Interviewer: A phenylalanine on a long loop marks this site on an O-methyltransferase from Bacillales. The target sequence is: MRLEDMPLARQIDHVFRQLEPELTDAVAGTVTIQIRNNMIGKYGVRHHPIECINGRFLENERGLTVQQVNEFRRMAVESLRMKRNWTHGEILFDFAVRRNREWTASVQYESNYNTANWMFRYQPKPSESSNQLA

The starting 65-residue minibinder is: MSEEIEEEIEEIIEKDGYKYIPLKLSKGNKSTPLLFRFPKGEPIPEETIKSIIKYGFKFFKKSIQ

This is the structural model for those sequences.
């Protein structure tokens, strides 16, 4: 039983409730959550770029429904129980809607130290279409 | 009353065969960066810029409900 996990879990739940309007109808992106001393210091959504062709936006026909956002929220809270004794780091929740009305998500943890962000400033060759799970 | 939504279009970014127009929307302490992606070589007329801003406003208002 970890008291620290309980307060953070409620913070994650609150964050996702605050993000519900932004996540509803969103097609793909990343929810970023910065944690310091078991407390959320900053959070937000990094949306995938919006496609524009011939001056028109390619709006997706379908993004996350409110029900799917709630499922995402519950999954995010539940994921904390698999990673105990957190104090500092980032959690990145990637999400995407698939064509058959399914949605996917993945979680990435970066704990203890913030050097992982430095690696994304180094740009390897752009020959990759390596689309990891969203 | 400084509760109006502010928008800022930044300089076009070109990489990996695309053009990106960064749009930053903010109100108070909340801000959302958006990227609009265009195929390389596609012209970006002023009407498109206005549409980007209008789209961003709708998106941001919904997001900060």
């Amino acid at each position: 039983m970890r008291l620290e996990d309980m307060p953070l879990a409620r913070q994650i739940d609150h964050v996702f409730r605050q993000l519900e309007p932004e996540l509803t109808d969103a097609v793909a992106g990343t929810v970023t959550i910065q944690i310091r001393n078991n407390m959320i210091g900053k959070y937000g959504v990094r949306h995938h770029p919006i496609e524009c062709i011939n001056g028109r936006f390619l709006e997706n026909e379908r993004g996350l429904t409110v029900q799917q956002v709630n499922e995402f929220r519950r999954m995010a809270v539940e994921s904390l129980r698999m990673k105990r004794n957190w104090t500092h780091g980032e959690i990145l929740f990637d999400f995407a809607v698939r064509r058959n009305r399914e949605w996917t998500a993945s979680v990435q943890y970066e704990s203890n130290y913030n050097t992982a962000n430095w690696m994304f400033r180094y740009q390897p060759k752009p020959s990759e279409s390596s689309n990891q799970l969203a | 009353m400084s509760e109006e939504i502010e928008e800022e279009i930044e300089e076009i970014i070109e990489k990996d065969g695309y053009k990106y127009i960064p749009l930053k929307l903010s109100k108070g302490n909340k801000s959302t960066p958006l990227l609009f992606r265009f195929p390389k070589g596609e012209p970006i007329p002023e009407e498109t810029i206005k549409s980007i801003i209008k789209y961003g406003f709708k998106f941001f208002k919904k997001s900060i409900q």

How do they meet?

Designer: Every structure and binding verdict here comes from prediction, not measurement. The binder's fourth strand pairs with that target loop, while its helix lies against target F57, H47 and E22.

Interviewer: Quick sanity check on binder substitution F59→Y: gain, loss, or wash?

Designer: A predicted loss. F59, on the binder's helix, rests against target H47. Tyrosine adds only a hydroxyl, but this candidate has no reliable pose to explain the drop. The starting design remains our template, the best so far.

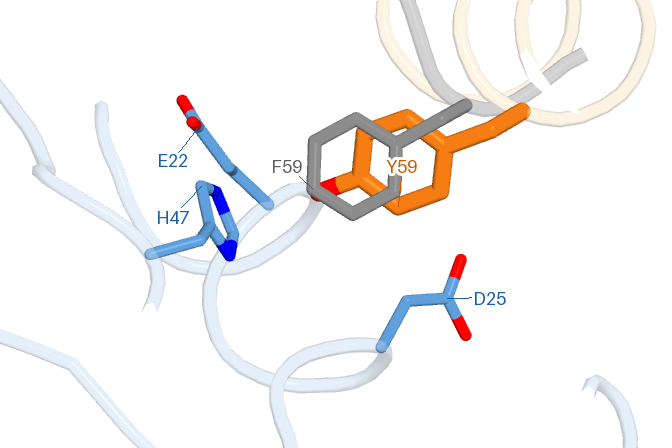
F59→Y near target E22, D25 and H47, with the old side chain gray, the new one orange and target residues blue. In every panel, a dashed line is a polar contact in that particular model; a bond that most other predictions lack is treated as absent in the text.

Interviewer: Would F36→W hurt how the binder sticks?

Designer: Yes, it's predicted to hurt badly. The binder's F36 nestles against target I50, C52 and F57. With tryptophan no convincing complex emerges, perhaps because the larger ring cannot fit that hydrophobic patch.

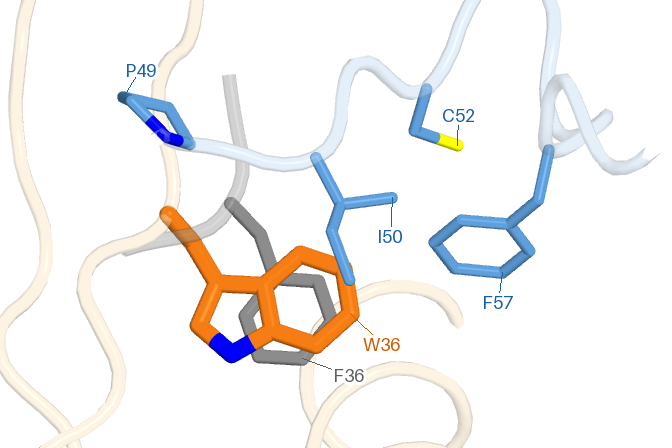
F36→W beside target P49, I50, C52 and F57.

Interviewer: Does F38→L strengthen binding?

Designer: No, predicted binding stays about the same. Leucine keeps this strand position's contact with target C52, although binder F36 loses its own. An aromatic ring seems optional here, but the template keeps F38.

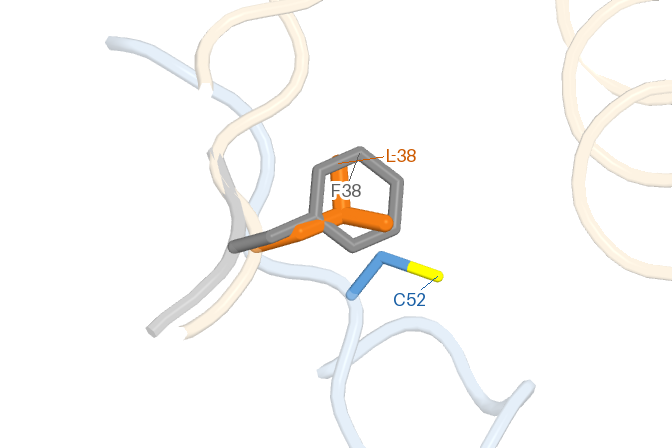
F38→L beside target C52.

Interviewer: K30→R + L34→M + L35→Q: gain, loss, or wash?

Designer: A predicted gain, and this becomes the template. K30 has no steady partner, whereas arginine forms a salt bridge with target E22, hydrogen-bonds to the backbone of target Q18, and lies against target L19 and Y43. Next door, binder N29 engages target G41, K42 and Y43.

Position 34 trades target H47 for a glancing touch on I50, and Q35 keeps leucine's contacts with target P49 and I50. Arginine looks influential, but the credit belongs to the set.

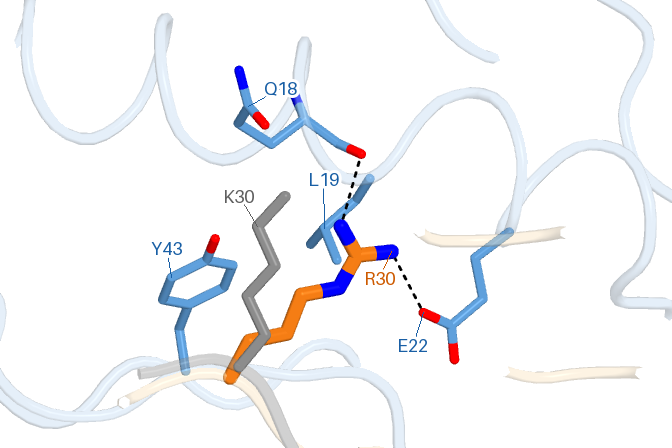
K30→R with target Q18, L19, E22 and Y43, the old binder overlaid on the new pose.

Interviewer: Would S31→V + F59→K hurt?

Designer: No, likely no real effect in the model. Valine keeps the strand's backbone bond to target Y43, loses the one to V45 and touches target K42. Lysine exchanges the ring's packing against target E22 and H47 for salt bridges to target D25 and E59. These trades may cancel, and neither is kept.

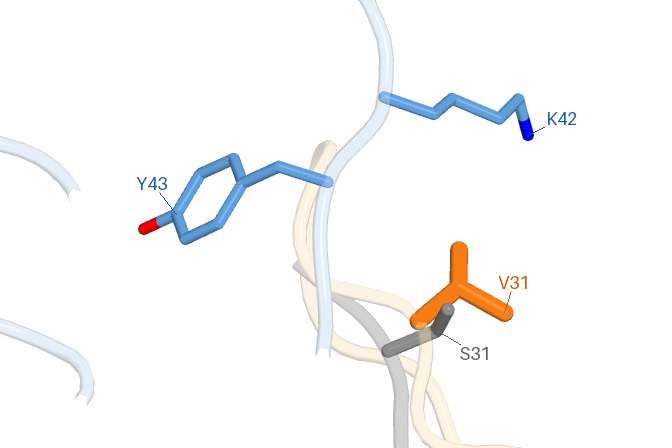
S31→V beside target K42 and Y43.

Interviewer: Does F59→Y strengthen binding on the current template?

Designer: No, predicted binding gets weaker. Tyrosine retains the packing, reaches target D25 and adds hydrogen bonds to target H47 and the E22 backbone. However, binder S51 and Y55 lose contact with target F57 and I50, respectively. Accommodating the hydroxyl may shift the helix.

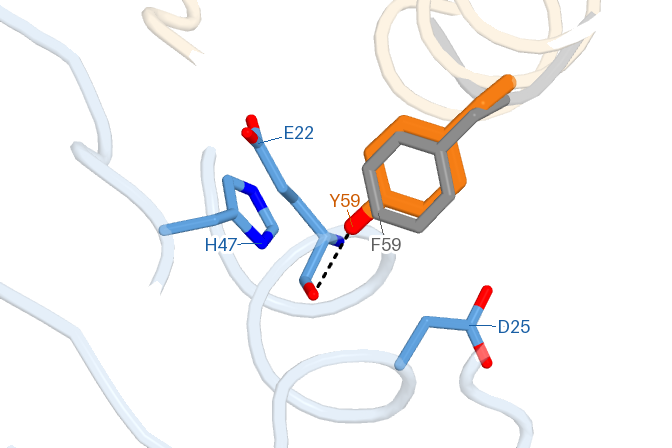
F59→Y among target E22, D25 and H47.

Interviewer: Quick check on P33→E: gain, loss, or wash?

Designer: A predicted wash, so proline stays. It already lies against target R46 and pairs with the backbone of target H47. Glutamate adds a salt bridge to that arginine and, having the backbone NH that proline lacks, a bond to target V45. Those additions don't explain the flat result.

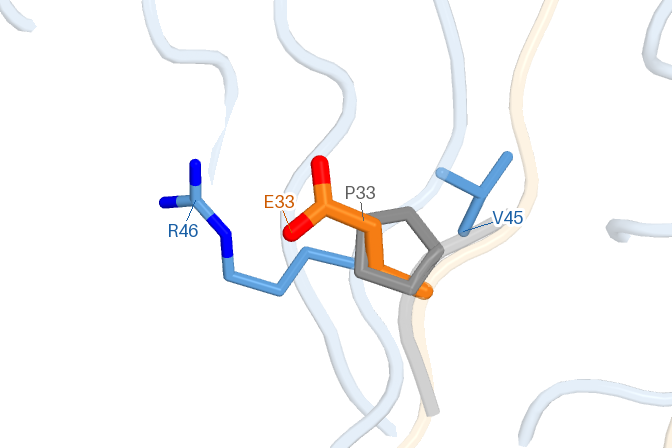
P33→E beside target V45 and R46.

Interviewer: Would E3→K hurt the binder's hold?

Designer: Yes, it's predicted to hurt. Neither residue at this binder loop position steadily touches the target, so the contacts leave the cost of reversing the charge unexplained.

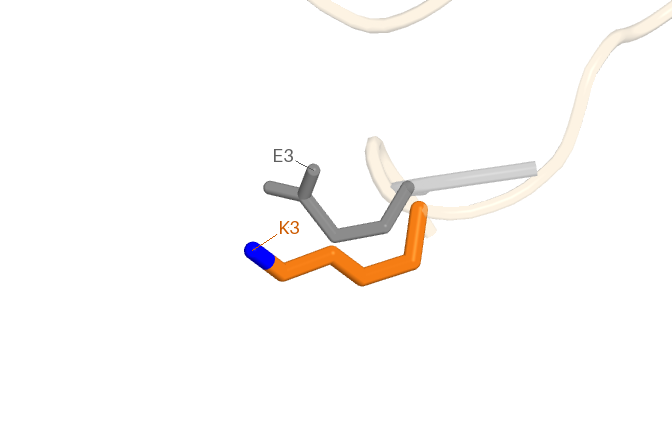
E3→K, the old binder overlaid on the new pose, with no target residue near enough to draw.

Interviewer: Does Q35→I + R37→N + F59→H strengthen binding?

Designer: No, predicted binding gets far weaker, with no dependable pose. In the template, Q35 rests on target P49, R37 pairs with target E51, and F59 meets target E22 and H47. Asparagine cannot keep that salt bridge and histidine is more polar than phenylalanine, but no single substitution can be blamed.

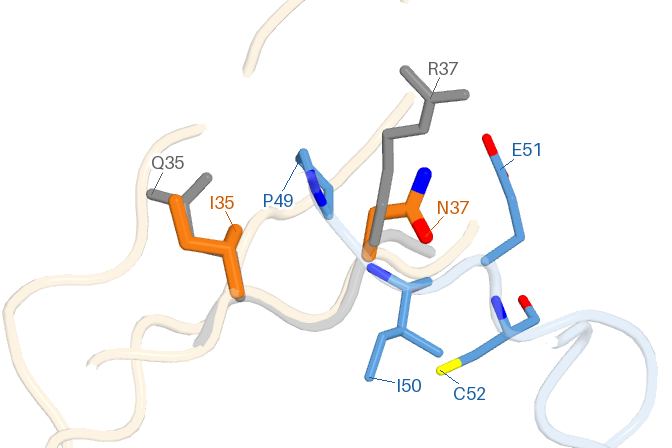
R37→N + Q35→I overlaid on the template's pose, with target P49, I50, E51 and C52.

Interviewer: N29→Q + I52→R: gain, loss, or wash?

Designer: A large predicted loss, again without a trustworthy pose. The longer glutamine might disturb the binder loop's fit against target G41 through Y43, while arginine puts a charge where isoleucine meets target F57. Either could be responsible.

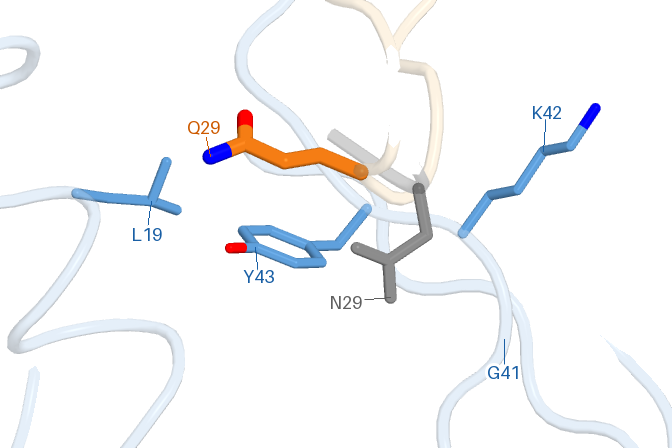
N29→Q overlaid on the template's pose, with target L19, G41, K42 and Y43.

Interviewer: Would R30→E hurt?

Designer: Yes, it's expected to hurt greatly. All of arginine's contacts vanish, and binder N29 loses its hydrogen bonds to target G41 and Y43. Glutamate probably repels target E22, loosening this end of the strand.

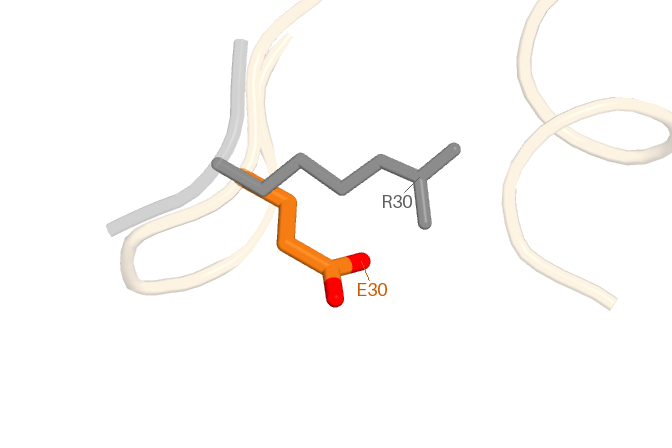
R30→E, the old binder overlaid on the new pose, with no target residue within drawing range.

Interviewer: Does S63→A strengthen binding?

Designer: Yes, predicted binding strengthens, and alanine joins the template. Both residues sit against target E22, while binder T48 gains a hydrogen bond to the backbone of target G55. Alanine favors helices more than serine does, so it may steady the helix's end.

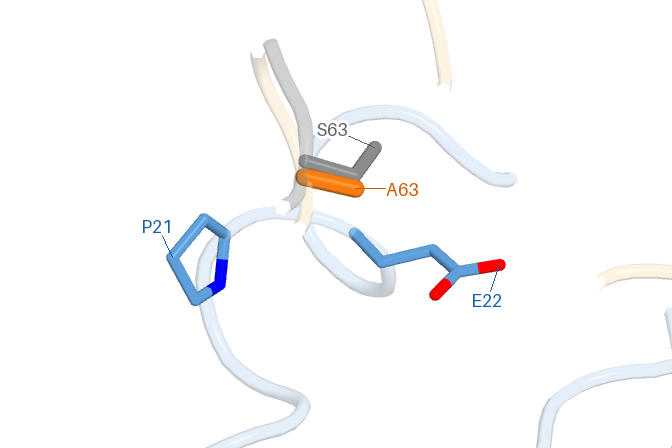
S63→A beside target P21 and E22.

Interviewer: Sanity check on P33→E + S51→K: gain, loss, or wash?

Designer: A predicted gain, and both carry forward. Glutamate again adds the bond to target V45 and the salt bridge to R46. On the helix, serine only grazes target F57, and lysine brushes target G55 through F57. Binder Y55 gains a backbone partner in target N60 but leaves target I50, and binder I52 eases off target F57.

Since P33→E alone is neutral on an earlier template, the benefit may come from lysine or from the combination.

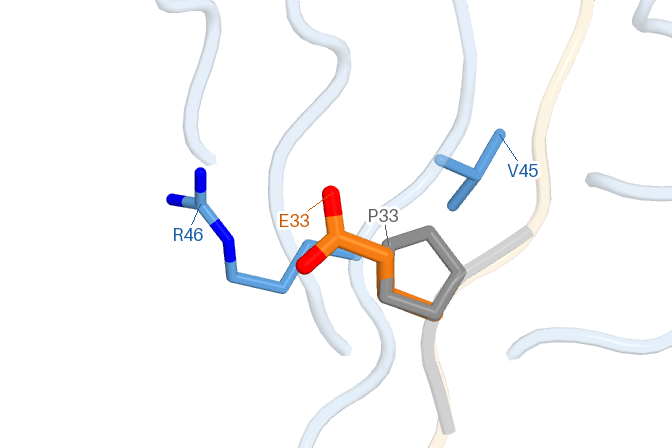
P33→E with target V45 and R46.

Interviewer: Would T32→K hurt how it sticks?

Designer: Yes, modelled binding weakens. This strand threonine hydrogen-bonds to target E22. Lysine makes a salt bridge instead, but binder E42 loses contact with target I53 and G55. With binder R30 already paired to target E22, another positive charge may add little.

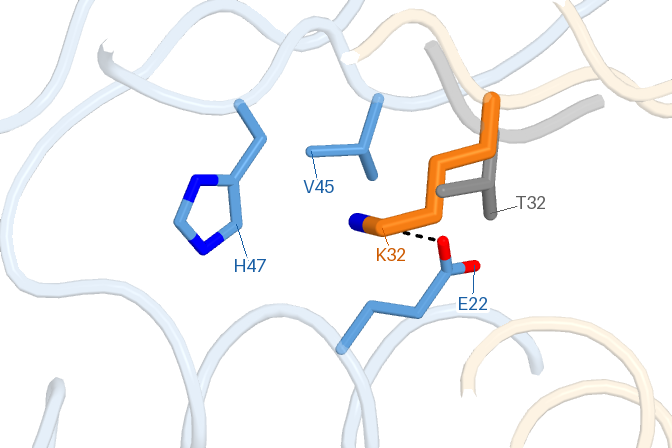
T32→K near target E22, V45 and H47.

Interviewer: Does I52→E strengthen binding?

Designer: No, predicted binding falls sharply. Glutamate presses against target F57, which isoleucine now only skims, while binder F36 loses target C52 and binder E42 loses target I53 and G55. Burying a charge beside that ring is probably costly.

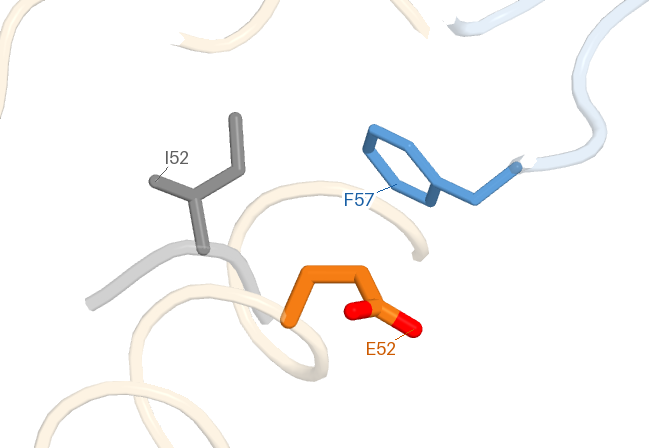
I52→E beside target F57.

Interviewer: Y55→A: gain, loss, or wash?

Designer: A predicted loss. This helix tyrosine covers target F57 and E59 and bonds to the backbone of target N60. Alanine scarcely reaches F57, presumably leaving that surface exposed.

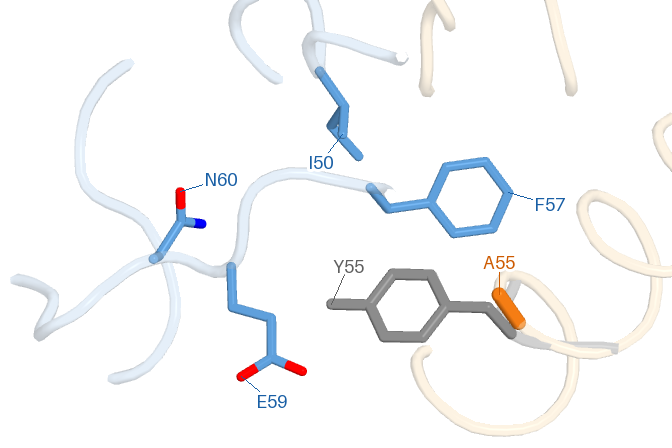
Y55→A with target I50, F57, E59 and N60.

Interviewer: Would Y20→I + R37→G hurt?

Designer: No, little change is predicted, and the template stands. On the third strand, isoleucine keeps only a trace of tyrosine's contact with target P49. Glycine gives up the salt bridge to target E51 but retains backbone bonds to target I50 and C52, suggesting that pairing matters more here than charge.

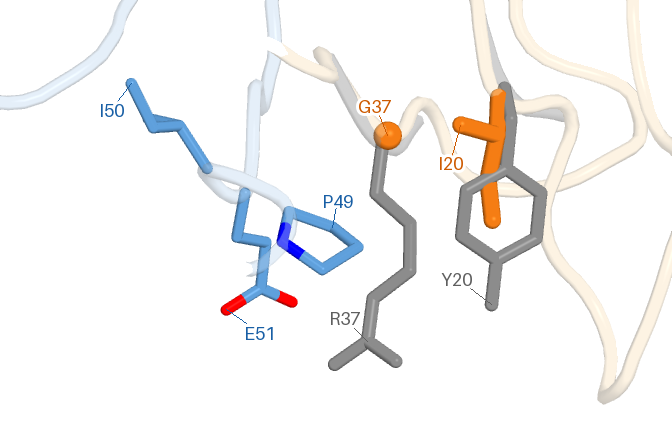
R37→G + Y20→I near target P49, I50 and E51.

Interviewer: Which candidate comes out best overall?

Designer: The one carrying K30→R + P33→E + L34→M + L35→Q + S51→K + S63→A, predicted to bind far better than the start, with a confidently modelled interface: MSEEIEEEIEEIIEKDGYKYIPLKLSKGNRSTEMQFRFPKGEPIPEETIKKIIKYGFKFFKKAIQ

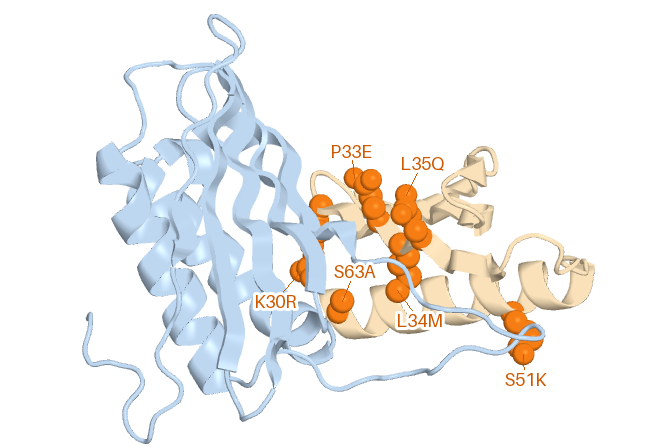
The final complex, target pale blue and binder pale orange, with side chains that differ from the start as orange spheres.

Interviewer: So what does this target want from a binder?

Designer: The predictions favor backbone pairing from binder positions 29 to 37 along target Y43 to C52. They favor arginine at 30 and a small polar threonine at 32 facing target E22, and glutamate at 33 facing target R46, at least alongside lysine at 51.

Around target F57, they favor phenylalanine at binder position 36, hydrophobic isoleucine at 52 and tyrosine at 55. Farther along the helix, phenylalanine suits 59 and alanine suits 63. Positions 20, 37 and 38 appear more forgiving.

They argue against tryptophan at 36, an acid at 30, a charge at 52, alanine at 55, tyrosine at 59, and lysine at 3 or 32. An added hydrogen bond or salt bridge is no guarantee of better predicted binding, especially when packing against the target's loop slips.